An asparagine on a helix, with acidic side chains on either side and a small hydrophobic patch nearby, marks the site considered here on a PqqD family protein from Aquirufa. The binder is a nanobody of 123 residues. Every effect is judged from a predicted complex, so structures and outcomes alike are computed, not measured.

Target sequence: MNYIFNEERVLLTQLGEEGVLYDIQTNEYFTLNETLFIIVDGIKNGLTLTEIGEVLMNQYDIDKELCHQEMTKGIQQLLEKDIISEQKNA

Starting nanobody: QLQLVETGGGLVKPGGSLRLSCVVSGFKLMLYPMAWVRQAPGKELEWVSTIDSYLRRTYYEDSVRGRFTISTDNAKNTLYLQMSSLKPEDTAVYYCARARRRGGRALDALDPWGQGTQVTVSS

Backbone model:
Amino acid sequence: MNYIFNEERVLLTQLGEEGVLYDIQTNEYFTLNETLFIIVDGIKNGLTLTEIGEVLMNQYDIDKELCHQEMTKGIQQLLEKDIISEQKNA
Amino acid sequence: QLQLVETGGGLVKPGGSLRLSCVVSGFKLMLYPMAWVRQAPGKELEWVSTIDSYLRRTYYEDSVRGRFTISTDNAKNTLYLQMSSLKPEDTAVYYCARARRRGGRALDALDPWGQGTQVTVSS
């Protein structure tokens, strides 16, 4: 499953270890905690979910199963807010 | 298998400069914080500097701040330490190592390590 960052709709700004998103369509700001920032920034820069998982496991000293659970929760939140979209090939 | 190889050490006079390199294989260094650590003769290991390329942060031990610069070339998977204004007390074996993002300056959180490169600052 591949995801894309909706660059035409949202702007990502890093604030220390966290981030802020600005949604151009709604004129709303959303804060991103460290976990969500890592996921969004990784997707925006073309990292795989496996590579993003390596970053999260290093950050939090967690195993693969817990990392998968946290990443799934974060991706769901990002999808619900249209920050990212699923990419489908042809 | 993970491998870190340091090069660039040598003999230099006080006030001189050196650039250390650490070539990494087996993992993408941009995904992990990377550190330089040194050990002077008869002394304990001392953390020198850490770079977190992912979060775009650098950290320095106080005695080297302003004289040393840590950097990476992610395309070459290589870590650097540019050392300037070198002093005799900078004489040590310098190691690169992979760190944990929340390990701070803890030396026991470093894994893997390189084999080290000798830096000697002497008249």
């Amino acid at each position: 499953m591949n995801y894309i960052f909706n660059e035409e709709r949202v702007l990502l700004t890093q604030l220390g270890e966290e981030g802020v998103l600005y949604d151009i369509q709604t004129n709303e700001y959303f804060t991103l905690n460290e976990t969500l920032f890592i996921i969004v920034d990784g997707i925006k820069n073309g990292l795989t979910l496996t590579e993003i998982g390596e970053v999260l496991m290093n950050q939090y000293d967690i195993d693969k199963e817990l990392c998968h659970q946290e990443m799934t929760k974060g991706i769901q939140q990002l999808l619900e807010k249209d920050i990212i979209s699923e990419q489908k090939n042809a | 298998q993970l491998q870190l190889v340091e090069t660039g050490g040598g003999l230099v006079k006080p006030g001189g400069s050196l650039r250390l390199s650490c070539v990494v294989s087996g993992f993408k260094l941009m995904l992990y914080p990377m550190a330089w650590v040194r050990q002077a003769p008869g002394k304990e290991l001392e953390w020198v500097s850490t770079i977190d390329s992912y979060l775009r942060r650098t950290y320095y031990e106080d005695s080297v701040r302003g004289r040393f610069t840590i950097s990476t070339d992610n395309a070459k998977n290589t870590l650097y330490l540019q050392m300037s204004s070198l002093k005799p007390e900078d004489t040590a074996v310098y190691y690169c190592a992979r760190a944990r993002r929340r390990g701070g300056r803890a030396l026991d959180a470093l894994d893997p390590w390189g084999q080290g490169t000798q830096v000697t600052v002497s008249s």

Numbering is sequential along each chain and follows no antibody scheme. The target's asparagine is Asn58, and its hydrophobic patch includes Phe37, Ile38, Leu47 and Val55. Each step makes one or more swaps in the template, the best nanobody so far, and is compared with it.

The first step puts leucine in place of Tyr54 in CDR2, and predicted binding is weaker. The tyrosine lies against target Ile38, Leu47 and Val55 and hydrogen-bonds to the backbone of Ile38 and Gly42. The variant cannot be placed reliably, but leucine lacks both ring and hydroxyl, suggesting that hydrophobicity alone is insufficient.

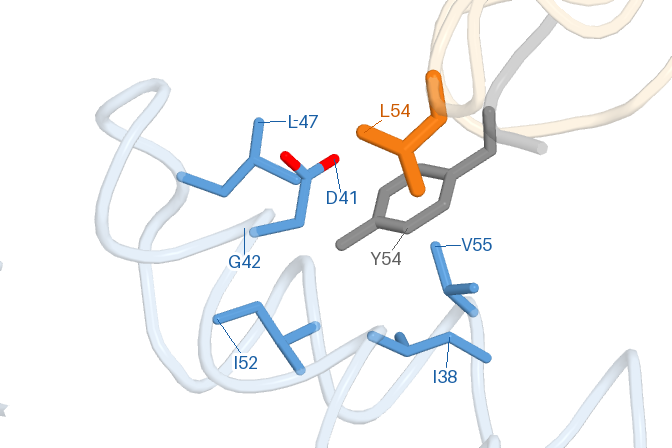
Leucine (orange) in place of Tyr54 (gray), with target residues including Ile38, Gly42, Leu47 and Val55 in blue. Dashes in these pictures mark polar contacts in a single prediction; only those that persist from model to model count as bonds in the text.

With aspartate in place of Arg56 in CDR2 and phenylalanine in place of Arg100 in CDR3, the design ranks lower. These arginines form salt bridges with target Asp41 and Asp61, respectively. No dependable pose emerges; losing positive charge opposite an acidic surface is one plausible cause.

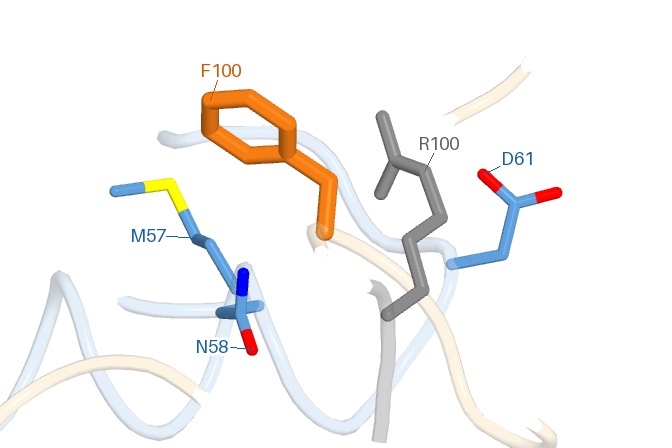
Phenylalanine in place of Arg100, near target Met57, Asn58 and Asp61.

Histidine in place of Tyr32 in CDR1 is predicted to destabilize the complex. The tyrosine hydrogen-bonds to target Glu54 and rests on Asn58. The shorter histidine, whose position is uncertain, may be unable to reach both.

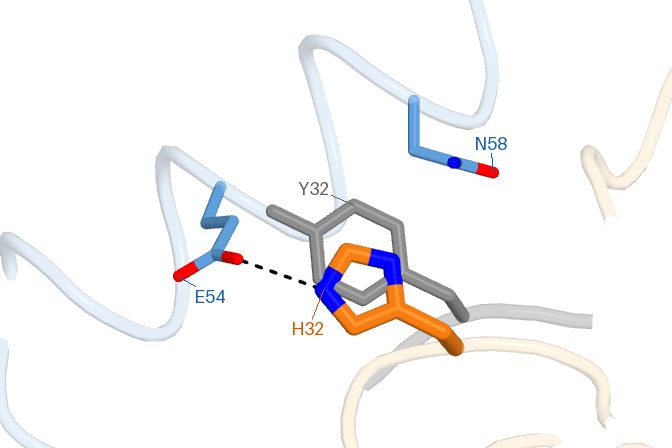
Histidine in place of Tyr32, beside target Glu54 and Asn58.

Glutamate in place of Pro33 in CDR1, together with threonine in place of Leu55 in CDR2, makes predicted binding far weaker. The proline only grazes target Asn58, while the leucine contacts Phe37 and bonds through its backbone to Gln14. The new contacts are unresolved, and either the added acid or the reduced hydrophobic surface could be responsible.

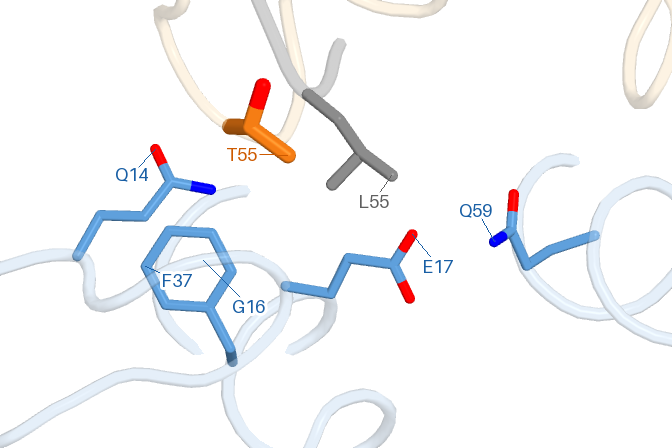
Threonine in place of Leu55, near target Gln14, Glu17 and Phe37.

In CDR3, asparagine in place of Arg100, proline in place of Arg101 and serine in place of Gly103 give a design that ranks far lower. The template's Arg100 pairs with target Asp61, and its Arg101 hydrogen-bonds to Val55 and Asn58, partly through its own backbone. Proline has no amide hydrogen and could distort this loop, although no trustworthy structure confirms it.

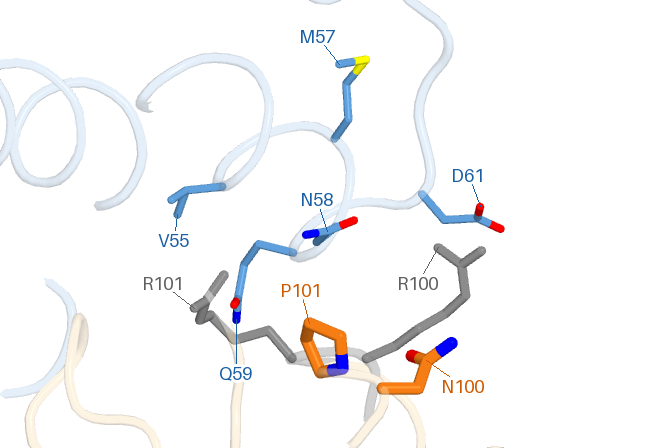
Proline in place of Arg101 and asparagine in place of Arg100, near target Val55, Asn58 and Asp61.

A nanobody with phenylalanine in place of Leu31 in CDR1, arginine in place of Tyr32 and lysine in place of Arg100 is predicted to bind much more weakly. Leu31 fits against target Glu51, Glu54 and Val55, next to the tyrosine's bond to Glu54. The variant has no clear pose despite its extra positive charge, which suggests that charge cannot substitute for fit.

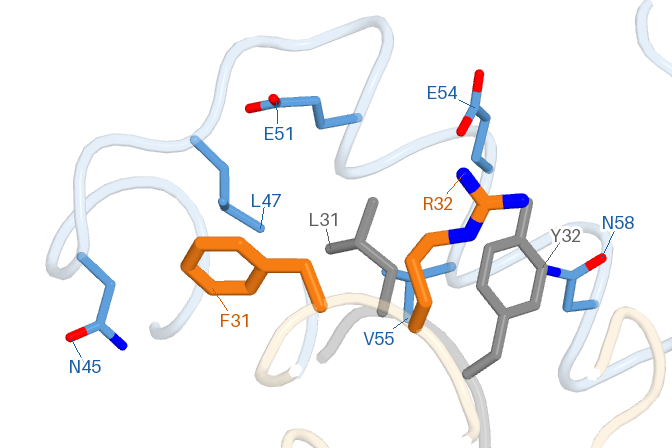
Phenylalanine in place of Leu31 and arginine in place of Tyr32, near target Glu51, Glu54, Val55 and Asn58.

With phenylalanine in place of Pro33, predicted binding is stronger, and this design becomes the template. Where proline brushes target Asn58, the ring packs against Gln59. The interface appears to settle differently around it: binder Leu31, Asp52 and Tyr54 gain hydrogen bonds to target Asn58, Gln59 and Asp41, respectively. In exchange, Leu31 leaves target Glu54, Tyr54 loses its bond to Ile38, and Leu55 loses its bond to Gln14.

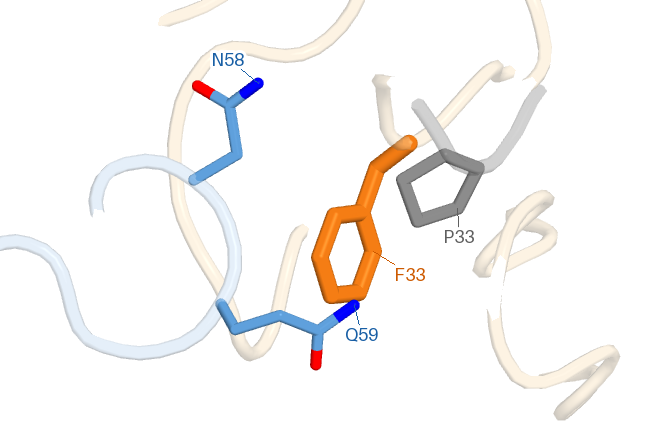
Phenylalanine in place of Pro33, beside target Asn58 and Gln59.

Tryptophan in place of Leu31 is predicted to destabilize the complex greatly. The leucine sits against target Glu51 and Val55, with its backbone bonded to Asn58. The indole cannot be located with confidence and may be too bulky for that space.

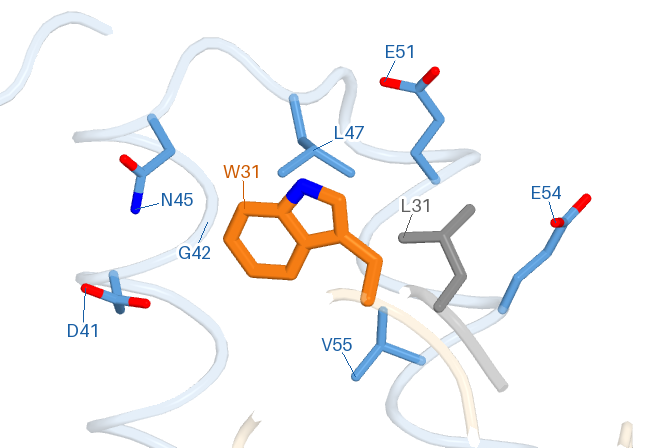
Tryptophan in place of Leu31, near target Leu47, Glu51, Glu54 and Val55.

Asparagine in place of Arg100, now alone, leaves predicted binding about the same, and the template is retained. Here the arginine only skims target Asn58, and asparagine touches Asn58 and Asp61 just as lightly, so there seems little to lose or gain.

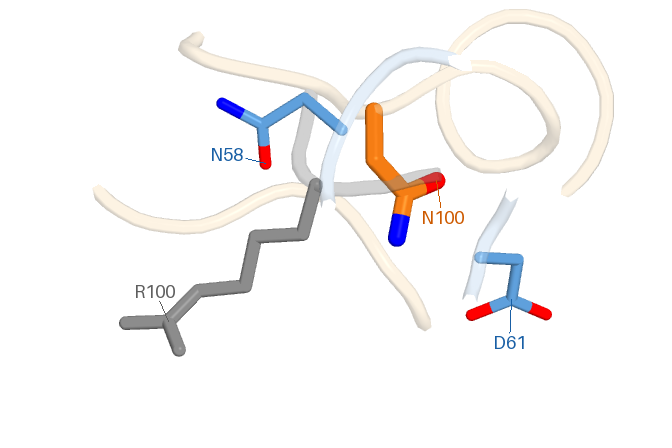
Asparagine in place of Arg100, beside target Asn58 and Asp61.

The next step combines isoleucine in place of Lys28, serine in place of Leu31 and glutamate in place of Phe33, all in CDR1, and ranks far lower. The swaps remove the lysine's salt bridge with target Glu51 and the nonpolar side chains that meet Val55 and Gln59. The resulting arrangement is uncertain, and any of these losses could contribute.

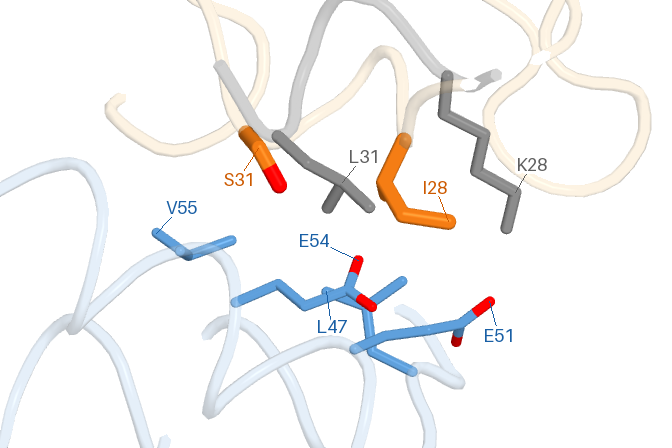
Serine in place of Leu31 and isoleucine in place of Lys28, near target Glu51, Glu54 and Val55.

Tyrosine in place of Asp52 in CDR2 makes predicted binding much weaker. The aspartate accepts a hydrogen bond from target Gln59. No reliable pose is found, but a large ring could both break that bond and crowd binder Phe33, which contacts the same glutamine.

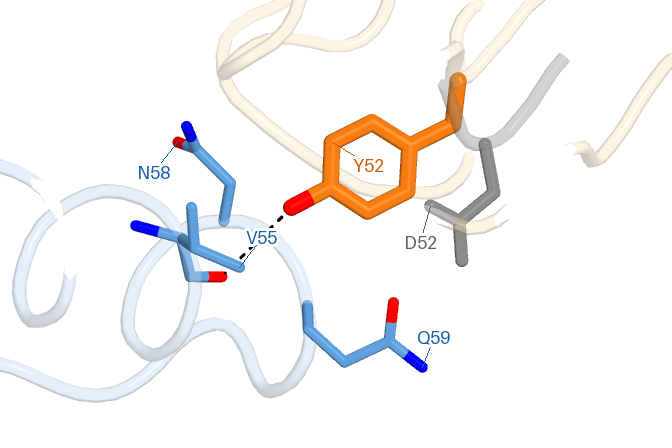
Tyrosine in place of Asp52, near target Val55, Asn58 and Gln59.

Given tyrosine in place of Phe33 and tyrosine in place of Arg102 in CDR3, the nanobody is predicted to bind more weakly. Tyr33 keeps the packing against target Gln59 and adds a hydrogen bond to it, and binder Arg101 gains contact with Asn58. Tyr102, however, loses the arginine's hold on Asn58 and Gln59, which may outweigh those gains.

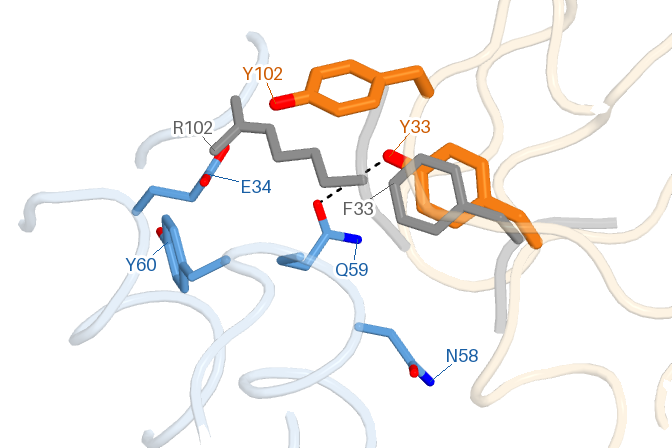
Tyrosines in place of Phe33 and Arg102, near target Glu34, Asn58, Gln59 and Tyr60.

Threonine in place of Asp52 and glutamine in place of Leu55 are together predicted to destabilize the complex severely. In the template, the aspartate bonds to target Gln59 while the leucine lies across Glu34, Phe37 and Gln59. The variant's pose is doubtful; threonine may miss the bond, and polar glutamine may suit the Phe37 ring poorly.

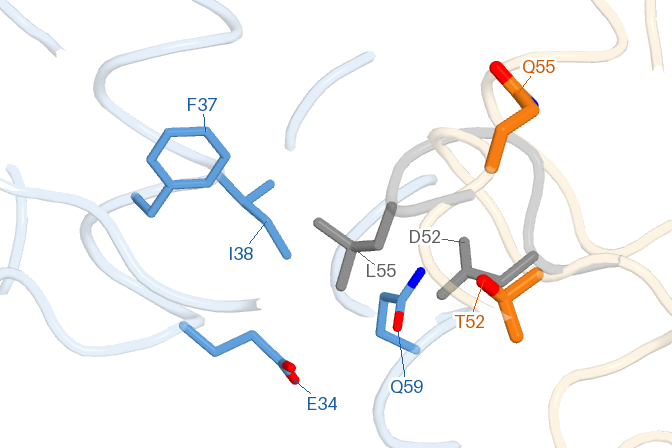
Glutamine in place of Leu55 and threonine in place of Asp52, laid onto the template's pose near target Phe37, Ile38 and Gln59.

With isoleucine in place of Leu55 and threonine in place of Arg102, the design ranks lower. Isoleucine contacts target Glu17 instead of Glu34, Phe37 and Gln59, threonine makes no lasting contact, and binder Arg57 loses its bond to Gln59. Side-chain branching may matter at position 55, although the swaps are not separated.

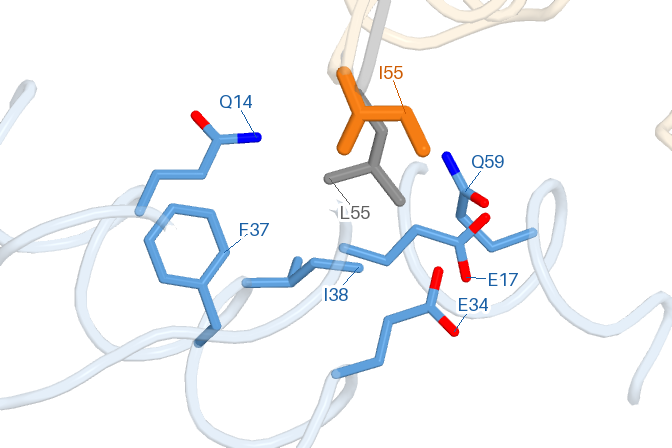
Isoleucine in place of Leu55, near target Glu17, Glu34, Phe37 and Gln59.

Glycine in place of Arg56 in CDR2 and glycine in place of Ala99 in CDR3 are predicted to stabilize the complex, and both are carried forward. Neither position holds the target steadily in the template or the variant, although binder Arg100 now packs against Asn58. The direct contacts do not explain the gain; added flexibility may help the loops settle.

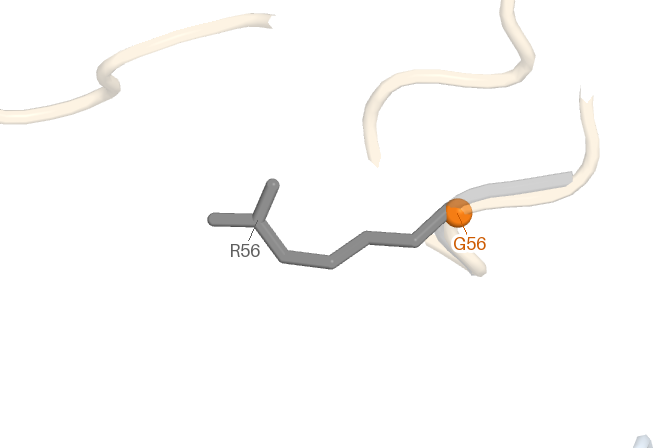
Glycine in place of Arg56, with no target residue close enough to draw.

Valine in place of Ser53 in CDR2, asparagine in place of Arg100 and valine in place of Arg101 yield a nanobody predicted to bind more tightly, which becomes the template. Position 53 has no steady contact either way. Asn100 stays against target Asn58, leaves Met57 and trades a salt bridge with Asp61 for a hydrogen bond. Val101 keeps the backbone bond to Asn58 and the packing against Gln59, giving up a bond to the latter while gaining contact with Tyr60. Compact side chains may fit here more closely, but no swap can be credited from this step alone.

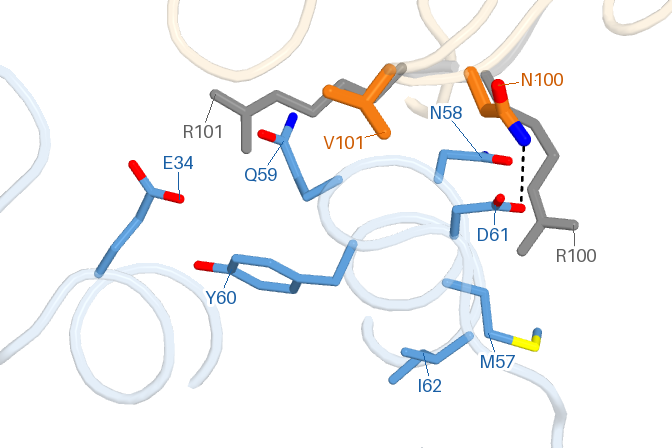
Valine in place of Arg101 and asparagine in place of Arg100, near target Asn58, Gln59, Tyr60 and Asp61.

With glycine in place of Tyr54, tryptophan in place of Leu55 and serine in place of Arg102, predicted binding is far weaker. Tyr54 and Leu55 cover the target's hydrophobic patch, and Arg102 now forms a salt bridge with Asp61. The variant cannot be positioned reliably; an emptied patch, misplaced bulk and lost charge are all plausible causes.

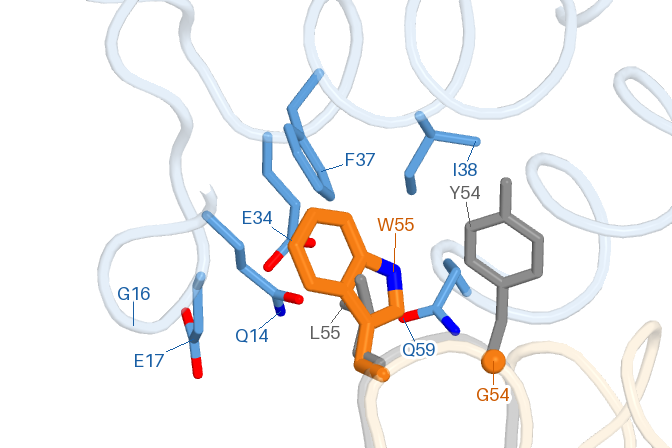
Tryptophan in place of Leu55 and glycine in place of Tyr54, laid onto the template's pose near target Glu34, Phe37 and Ile38.

Arginine in place of Asn100 ranks lower. It packs against and bonds to target Asn58 but lacks the asparagine's bond to Asp61. Binder Leu55 and Val101 also lose their packing against Gln59, and Val101 replaces Arg102 in packing against Asp61. Since the opposite swap is neutral in an earlier template, asparagine's advantage appears to depend on the surrounding residues.

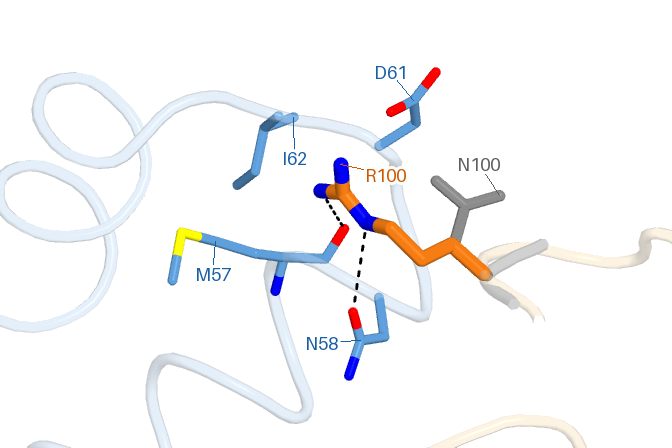
Arginine in place of Asn100, near target Met57, Asn58, Asp61 and Ile62.

The best design overall carries Phe33, Val53, Gly56, Gly99, Asn100 and Val101. It ranks far higher than the starting nanobody, and its interface is predicted with moderate confidence.

Final nanobody: QLQLVETGGGLVKPGGSLRLSCVVSGFKLMLYFMAWVRQAPGKELEWVSTIDVYLGRTYYEDSVRGRFTISTDNAKNTLYLQMSSLKPEDTAVYYCARGNVRGGRALDALDPWGQGTQVTVSS

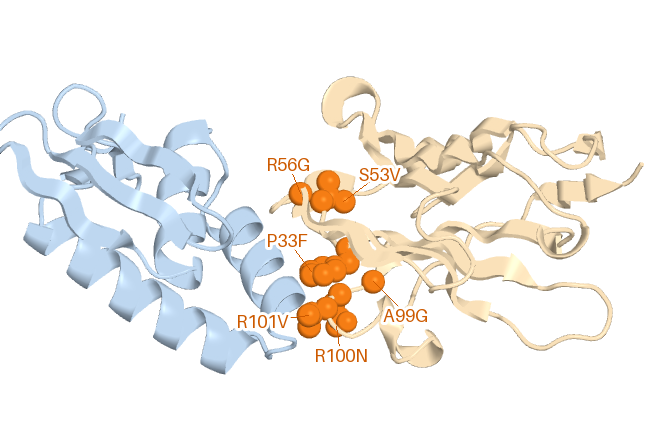
The whole final complex, with the target pale blue, the binder pale orange and side chains that differ from the start as orange spheres.

The predictions favor a binder that covers the hydrophobic patch while enclosing target Asn58 and Gln59. In CDR2, that means tyrosine at 54, which combines packing with hydrogen bonds to target Asp41 and Gly42, leucine at 55 against Phe37 and Ile38, and a small acceptor, aspartate, at 52 facing Gln59. In CDR1, they favor a medium-sized leucine at 31, tyrosine at 32 reaching target Glu54, and phenylalanine at 33 against Gln59. In CDR3, asparagine at 100 does best in a loop with valine at 101, whose backbone bonds to target Asn58.

Positive charge appears useful where it has a partner: binder Lys28 with target Glu51, Arg57 with Glu17 and Glu34, and Arg102 with Asp61. The arginines at 56, 100 and 101 are dispensable in the final context. Single swaps argue against tryptophan at 31, tyrosine at 52, and smaller replacements for the tyrosines at 32 and 54. Combined swaps argue, less directly, against an acid at 33, proline at 101, and replacing Leu55 or Arg102.